Nanobody variants against the Stage 0 sporulation protein A homolog

The target is the Stage 0 sporulation protein A homolog, represented by this sequence: MGELKFVVVDDAVFMRTLIKRMIEENINYHVVGEGANGREAIEQAKRNQPDIMTLDITMPEMDGIMAIKEILEVSPATKIIMVSAMGQQAMVIDAIKMGAKDFIVKPFDKTRVQQAIENVINL

The starting nanobody, numbered sequentially and not by an antibody scheme, is: QLQLVESGGGLVQAGGSLRLSCTASGSPIDMGWFRQGPGKEREFVAYILVGSGYTYYADSVKGRFTISRDNAKNTLYLQMNSLKSEDTAVYYCAVYSYPESRHEEVWGKGTRVTVSS

This is the structural model for those sequences.
């Protein structure tokens, strides 16, 4: 497995920073962009063509589910991992139907993040 | 709305210790400490999951800093031992709460830690 490019999208600085740190514990994983809403997610996908994007569901202006189709239009090879809160099961199902490949439920630890990445790496 | 009150910062000699406290109103789920050194971006220090007690540390502080929580007082602590000049920063408490699928991130005002040689 070679080096992988990530984009991390979450409207909370706390979460973006935590997720980025957990991803970059693997020396071969590089967070190449960040976003705070669905519009920024689309721009980051277009700009960086990441291998994996972590995408929060609930964000101001444009939520993550609204962005999925356009993200995949501008970066078809990107694997989207949704980040959800408890109680958002219906929205996670919708995201998977729209092309997201896996999900992580808040609260999470490093092991959950690493497992989600492993689940999508070879898809 | 969550409110955070930080305390415990100050001036300390290298090799010394400080204990930071952060009292949160409400029922936070994820809590952590971040810091911003002079001319640097804010960086992650330590994180605790309230339910399970899982803790996670930046490599630069592992073995020297301990995050903990007093559930009865709803208070987050950061015990900082073997302090180095590199630890000089404004330390921020942060909480992330998502009751009923609503997300809320709250930061404290910060508490200054200065480590002198």
């Amino acid at each position: 497995m070679g080096e992988l490019k990530f984009v991390v999208v979450d409207d909370a600085v706390f979460m973006r920073t935590l997720i980025k740190r957990m991803i970059e514990e693997n020396i071969n994983y590089h967070v190449v962009g960040e976003g705070a809403n669905g519009r920024e997610a689309i721009e980051q996908a277009k700009r960086n063509q990441p291998d994996i994007m972590t995408l929060d569901i609930t964000m101001p202006e444009m939520d993550g589910i609204m962005a999925i189709k356009e993200i995949l239009e501008v970066s078809p090879a990107t694997k989207i991992i949704m980040v959800s809160a408890m109680g958002q099961q219906a929205m996670v199902i919708d995201a998977i139907k729209m092309g997201a490949k896996d999900f992580i439920v808040k609260p999470f630890d490093k092991t959950r993040v690493q497992q989600a990445i492993e689940n999508v790496i070879n898809l | 709305q969550l409110q955070l009150v930080e305390s415990g910062g100050g001036l300390v000699q290298a090799g010394g210790s400080l204990r930071l406290s952060c009292t949160a109103s409400g029922s936070p789920i994820d809590m952590g400490w971040f810091r911003q050194g002079p001319g640097k971006e804010r960086e992650f220090v330590a994180y605790i999951l309230v339910g399970s007690g899982y803790t996670y540390y930046a490599d630069s502080v592992k073995g020297r800093f301990t995050i903990s929580r007093d559930n009865a007082k709803n208070t987050l602590y950061l015990q900082m031992n073997s302090l180095k000049s590199e630890d000089t920063a404004v330390y921020y408490c942060a909480v992330y709460s998502y009751p009923e699928s609503r997300h809320e991130e709250v930061w404290g005002k910060g508490t200054r830690v200065t480590v002198s040689s």

All the structures and binding effects described here are computed predictions, not measurements.

The first mutant combines Y98L and S101F, and predicted binding stays about the same. In the nanobody's third binding loop, Y98 rests against target K106 and P107; leucine keeps K106 and trades P107 for A85. Binder S101 only grazes target A85 and M86, while phenylalanine reaches G87 and Q88. The new contacts bring no net advantage, so the starting design remains the parent sequence, on which the next mutant is built.

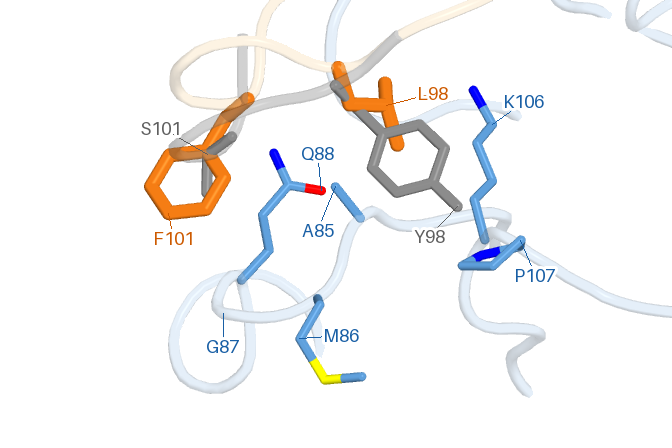
Y98L and S101F near target A85 to Q88, K106 and P107, with old side chains gray, new ones orange and target residues blue. Here and below, any dashes link polar atoms that lie close in one sampled model; a bond that most other predictions lack is treated as absent in the text.

H103Q with E105L gives a poorer predicted binder. In the parent, H103 touches target A85, while E105 lies against target A12, V13 and F14 and hydrogen bonds to the backbone of the last two. Glutamate suits the exposed backbone at the start of a helix, and a leucine side chain cannot make such bonds. That may be the cost, though the mutant cannot be placed reliably on the target. Neither swap is kept.

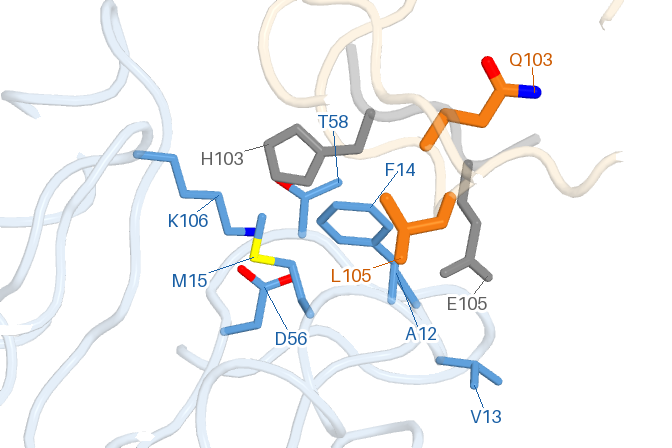
H103Q and E105L overlaid on the parent's pose, with target A12 to M15, D56 and K106.

With I29D alone, computed binding goes up. The isoleucine, in the first binding loop, touches target P107, whereas the aspartate has no lasting partner. Elsewhere, binder H103 gains a hydrogen bond to target K106, but binder E105 stops packing against target F14, and binder D59 and K62 come near like charges on target E25 and K110. These mixed changes do not clearly explain the gain. I29D joins the parent sequence.

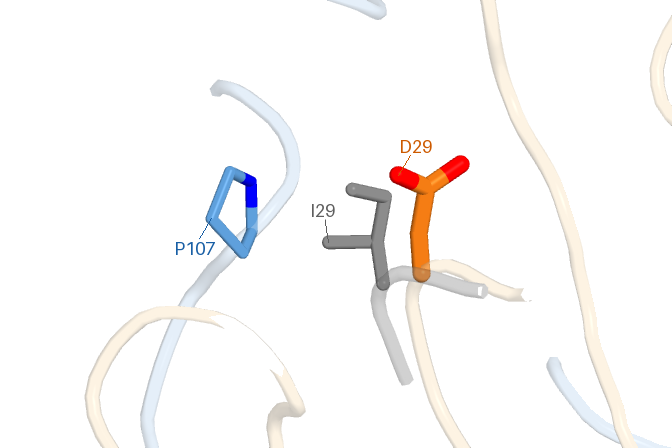
I29D beside target P107.

The mutant carrying D30Y and Y96A is inferior by the score. Binder D30 leans on target F14, and binder Y96 covers target A12, F14 and M15 while hydrogen bonding to K106. Alanine lacks both the ring and the hydroxyl, and a tyrosine at 30 may crowd F14. With no dependable model of the complex, either swap could be responsible, and both are dropped.

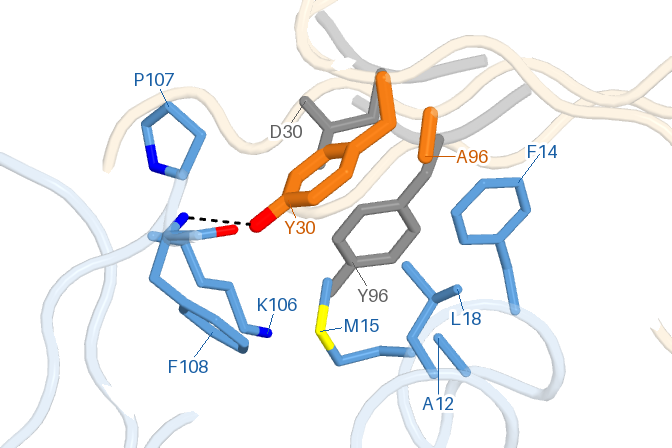
D30Y and Y96A with target A12, F14, M15, L18 and K106.

Swapping in P99L and R102V leaves computed binding essentially level. Neither of these third-loop positions holds a steady contact with the target, before or after, so the new hydrophobic side chains probably have nothing to bury themselves against. Nearby, binder Y98 picks up target M15 and binder H103 picks up target T58, without evident benefit. The parent sequence stays as it is.

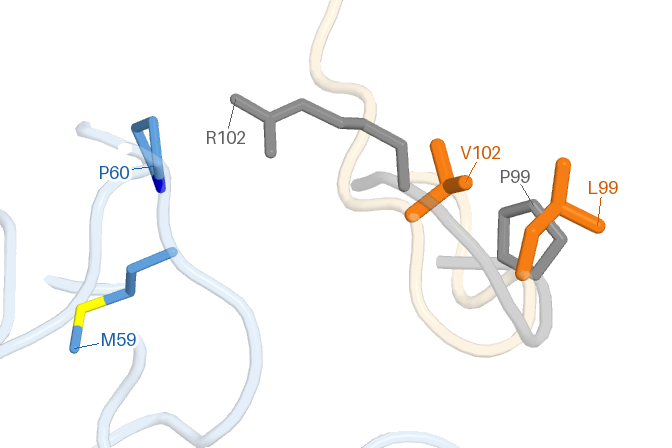
P99L and R102V with target M59 and P60.

Computed binding goes down with Y96N and Y98L. Asparagine at 96 still touches target F14 and M15 but gives up A12 and the hydrogen bond to K106. Leucine at 98 loses the tyrosine's hold on target K106 and P107. Binder D30 also leaves target F14, and new contacts from binder H103 to target D11 and T58 do not compensate. Since Y98L is tolerated alongside S101F, Y96N is the likelier cause. The pair is set aside.

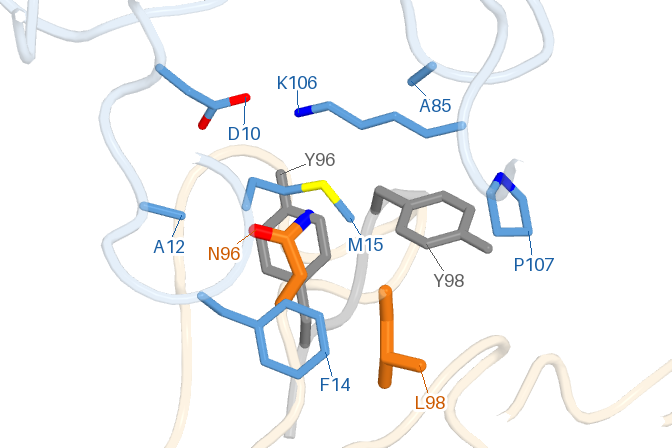
Y96N and Y98L among target A12, F14, M15, K106 and P107.

M31W plus A94K makes a far poorer predicted binder, with no trustworthy bound structure. In the parent, M31 only brushes target F14, and A94 sits directly against it. Lysine would put a long, charged chain where a methyl group meets an aromatic ring, and tryptophan could disturb the nanobody's own packing. Neither goes forward.

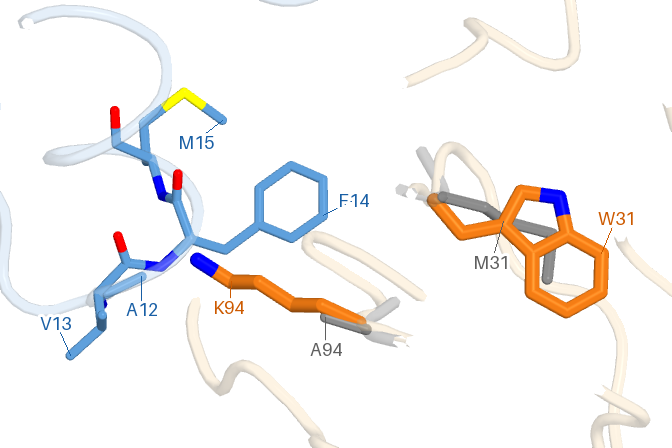
M31W and A94K overlaid on the parent's pose, with target A12 to M15.

When Y96W is paired with E105W, computed binding drops sharply. The original residues both touch target A12, with Y96 hydrogen bonding to target K106 and E105 to the backbone of target V13 and F14. Tryptophan offers more surface but cannot accept hydrogen bonds as they can, and two large rings may not fit so close together. The mutant's placement is uncertain, and the parent is retained.

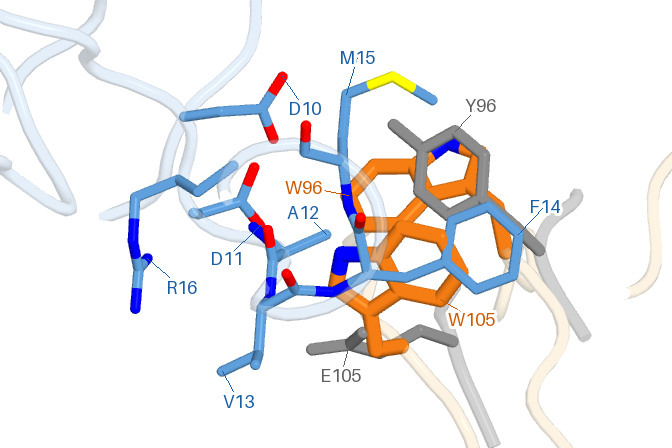
Y96W and E105W overlaid on the parent's pose, along target D10 to R16.

By the score, the D30L and G32S mutant is far inferior. Binder D30 lies against target F14, and G32 just skims the same ring. Even serine takes up room that glycine leaves open, so crowding is plausible, as is a poor fit for leucine. No reliable structure separates these ideas, and both swaps are discarded.

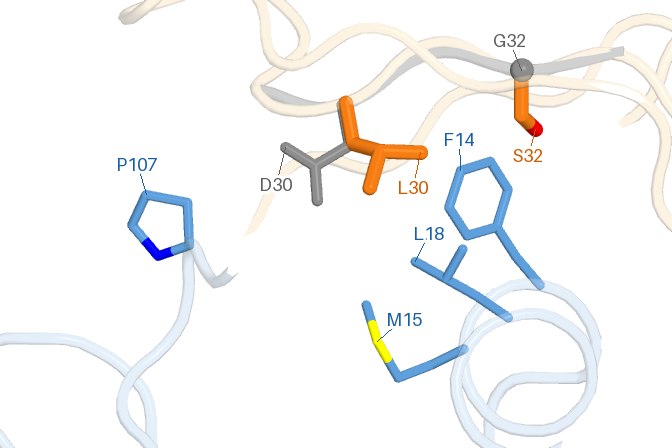
D30L and G32S overlaid on the parent's pose, with target F14, M15, L18 and P107.

A94F on its own is a much poorer predicted binder and is not kept. Alanine here contacts target F14, but with phenylalanine no convincing complex emerges. Two aromatic rings can pair well if there is room. This single swap, together with the mutant containing A94K, suggests that position 94 must stay small to accommodate the target's ring.

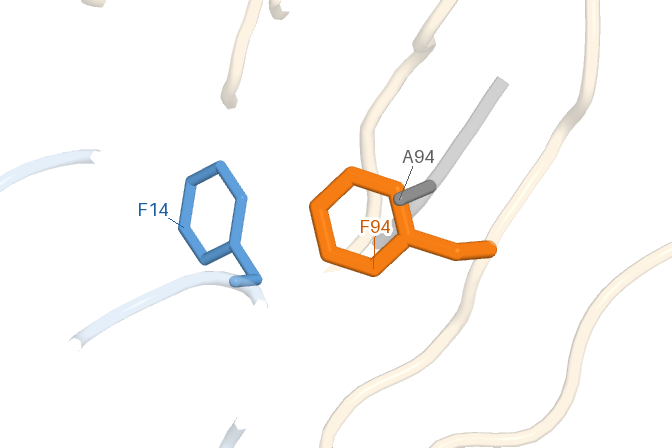
A94F beside target F14.

Combining D30R with Y96A sends computed binding far down. Alanine again removes the ring that meets target A12, F14 and M15 and the hydroxyl that bonds to K106. Arginine replaces a short acidic neighbor of target F14 with a long basic one. The loss is larger than with D30Y and Y96A, suggesting that arginine is less welcome than tyrosine at 30, although the bound geometry is unresolved. The parent stands.

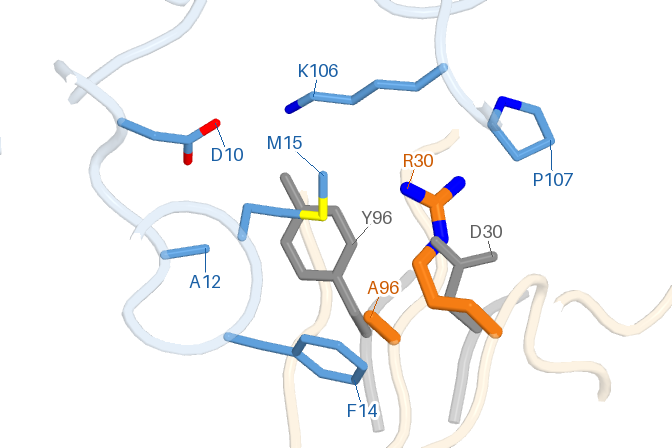
D30R and Y96A with target A12, F14, M15, K106 and P107.

H103T with E105L is far inferior by the score and is also left behind. In the current parent, H103 hydrogen bonds to target D56 and K106, while E105 holds the backbone of target V13 and F14. Threonine may be too short to reach the histidine's partners, and leucine cannot replace the glutamate's bonds. As with the other mutants that remove E105, there is no dependable pose to inspect.

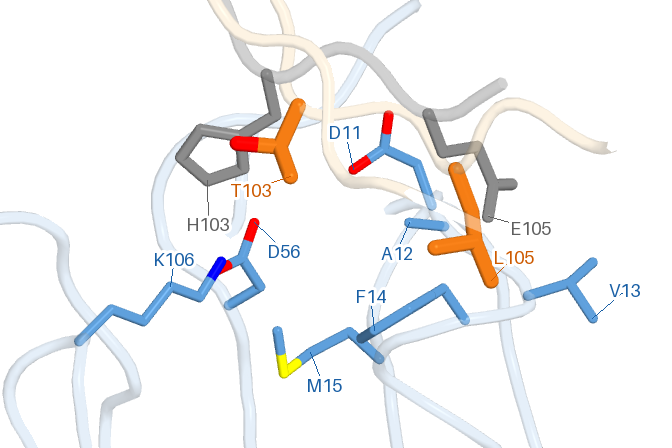
H103T and E105L overlaid on the parent's pose, with target D11 to M15, D56 and K106.

Y56R and Y98S together yield a much poorer predicted binder. Binder Y56 stretches across target L18, R21, M22, E25 and K110 and hydrogen bonds to E25, while binder Y98 covers target K106 and P107. Arginine could pair with E25, but it might be repelled by R21 and K110, and serine offers little packing surface. The mutant cannot be positioned with confidence, and neither swap stays.

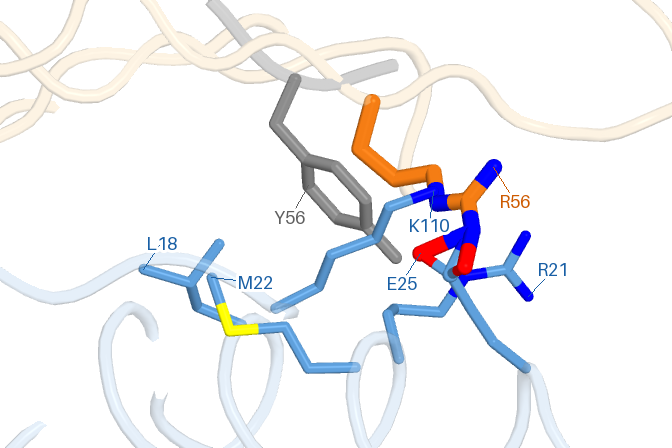
Y56R with target L18, R21, M22, E25 and K110.

With P28T and Y56N, computed binding goes up by a wide margin. Position 28 has no stable target contact in either form. At 56, the tyrosine's broad footprint gives way to an asparagine that touches and hydrogen bonds to target R21. The nanobody also shifts: its D30, F44 and Y47 gain target L18, T17 and R21 respectively, while its F44, L49 and Y54 lose target L18, P107 and D109. A smaller, neutral polar residue may let it settle better along the target helix, though P28T could contribute through loop shape. Both swaps enter the parent sequence.

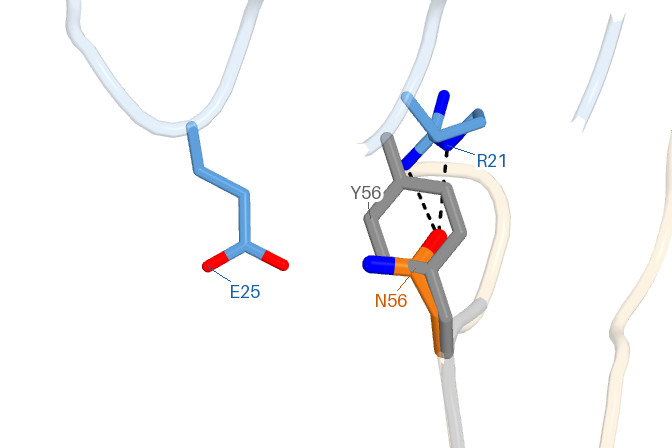
Y56N with target R21 and E25, the earlier binder overlaid on the new pose.

Against this new parent, Y54K with Y96V is a poorer predicted binder. Lysine at 54 loses the tyrosine's hydrogen bond to target E25 and its contact with K110. Valine at 96 keeps target F14 and M15 but no longer reaches A12 or K106, and binder D30 slips off F14. New hydrogen bonds from binder H103 to target K106 and from the binder's S101 backbone to target Q88 do not make up the difference. The result fits a preference for tyrosine at 96 without isolating it, and the pair is dropped.

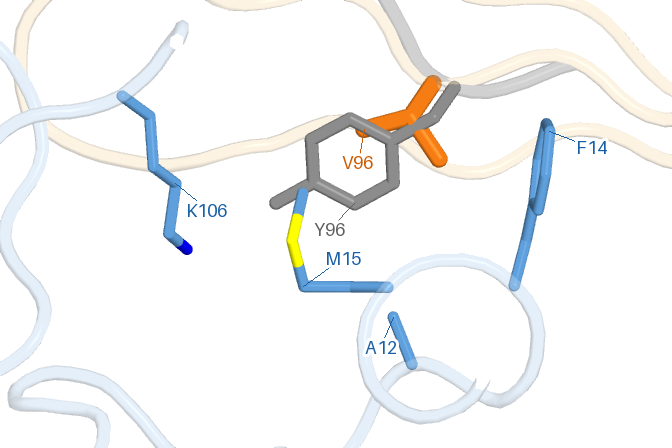
Y96V with target A12, F14, M15 and K106.

Computed binding falls steeply for D30S with N56D. Serine at 30 keeps target F14 but loses L18. The binder's new aspartate at 56 turns the hydrogen bond with target R21 into a salt bridge, yet it also sits near the negative charge of target E25. Binder Y47 loses its contact with R21 as well. Repulsion may outweigh the salt bridge, though the lost packing could matter too. The parent keeps D30 and N56.

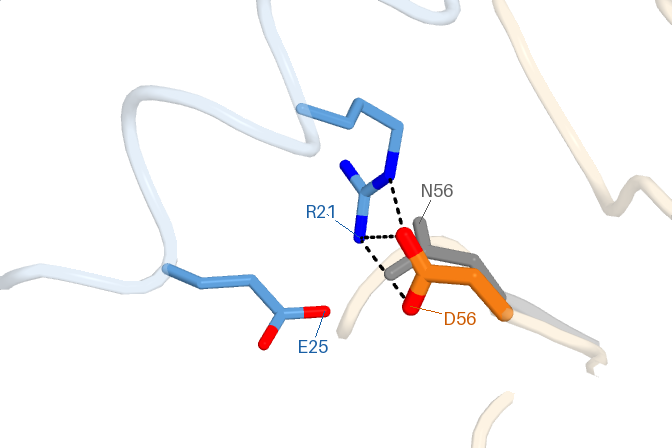
N56D with target R21 and E25.

The Y54S and S97R mutant is superior by the score. Serine at 54 gives up the tyrosine's hydrogen bond to target E25 and its packing against K110, and position 97 makes no persistent target contact as either serine or arginine. The contacts do not explain the improvement, and neither swap can be credited alone. Both are carried forward.

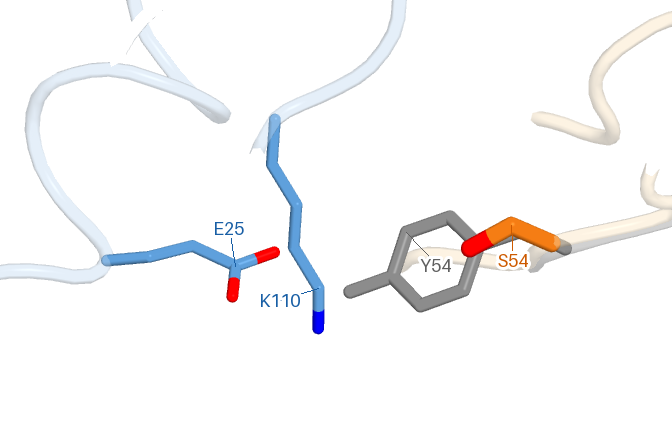
Y54S with target E25 and K110.

The best design overall carries P28T, I29D, Y54S, Y56N and S97R. It is a far better predicted binder than the start, and its interface is modelled with confidence. Its sequence is: QLQLVESGGGLVQAGGSLRLSCTASGSTDDMGWFRQGPGKEREFVAYILVGSGSTNYADSVKGRFTISRDNAKNTLYLQMNSLKSEDTAVYYCAVYRYPESRHEEVWGKGTRVTVSS

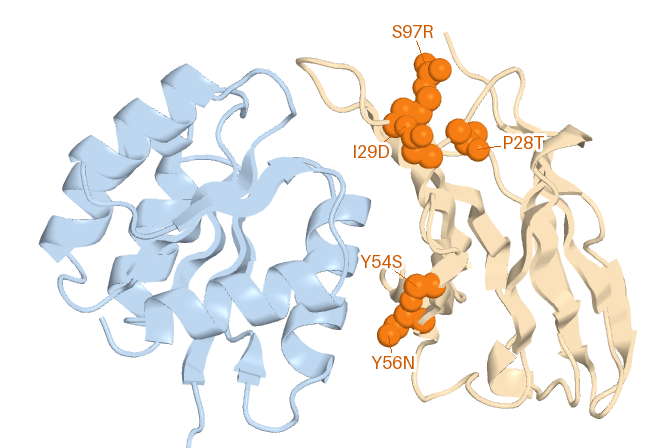
The whole final complex, with the target pale blue, the nanobody pale orange and the side chains that differ from the start as orange spheres.

Against this target, the predictions favor a close fit around F14 and the helix face that continues through T17, L18 and R21. Binder D30, F34, Y47, A94 and Y96 surround F14, while binder F44, L49 and W107 add hydrophobic contacts along the helix. Alanine is favored at 94, and glycine at 32 and aspartate at 30 are the safer choices. Tyrosine at 96 supplies both a ring and a hydrogen bond to target K106, and glutamate at 105 bonds to the target backbone at V13 and F14. Every mutant replacing either is a poorer predicted binder, although each carries a second swap. Beside them, binder Y98 covers target M15, K106 and P107, and binder H103 hydrogen bonds to target D11.

At binder position 56, the predictions lean toward a compact, neutral polar side chain: the final asparagine hydrogen bonds to both of the target's oppositely charged R21 and E25. They argue against a charge of either sign there, against extra bulk around target F14, and against trading the hydrogen bonds at binder 96 and 105 for hydrophobic surface.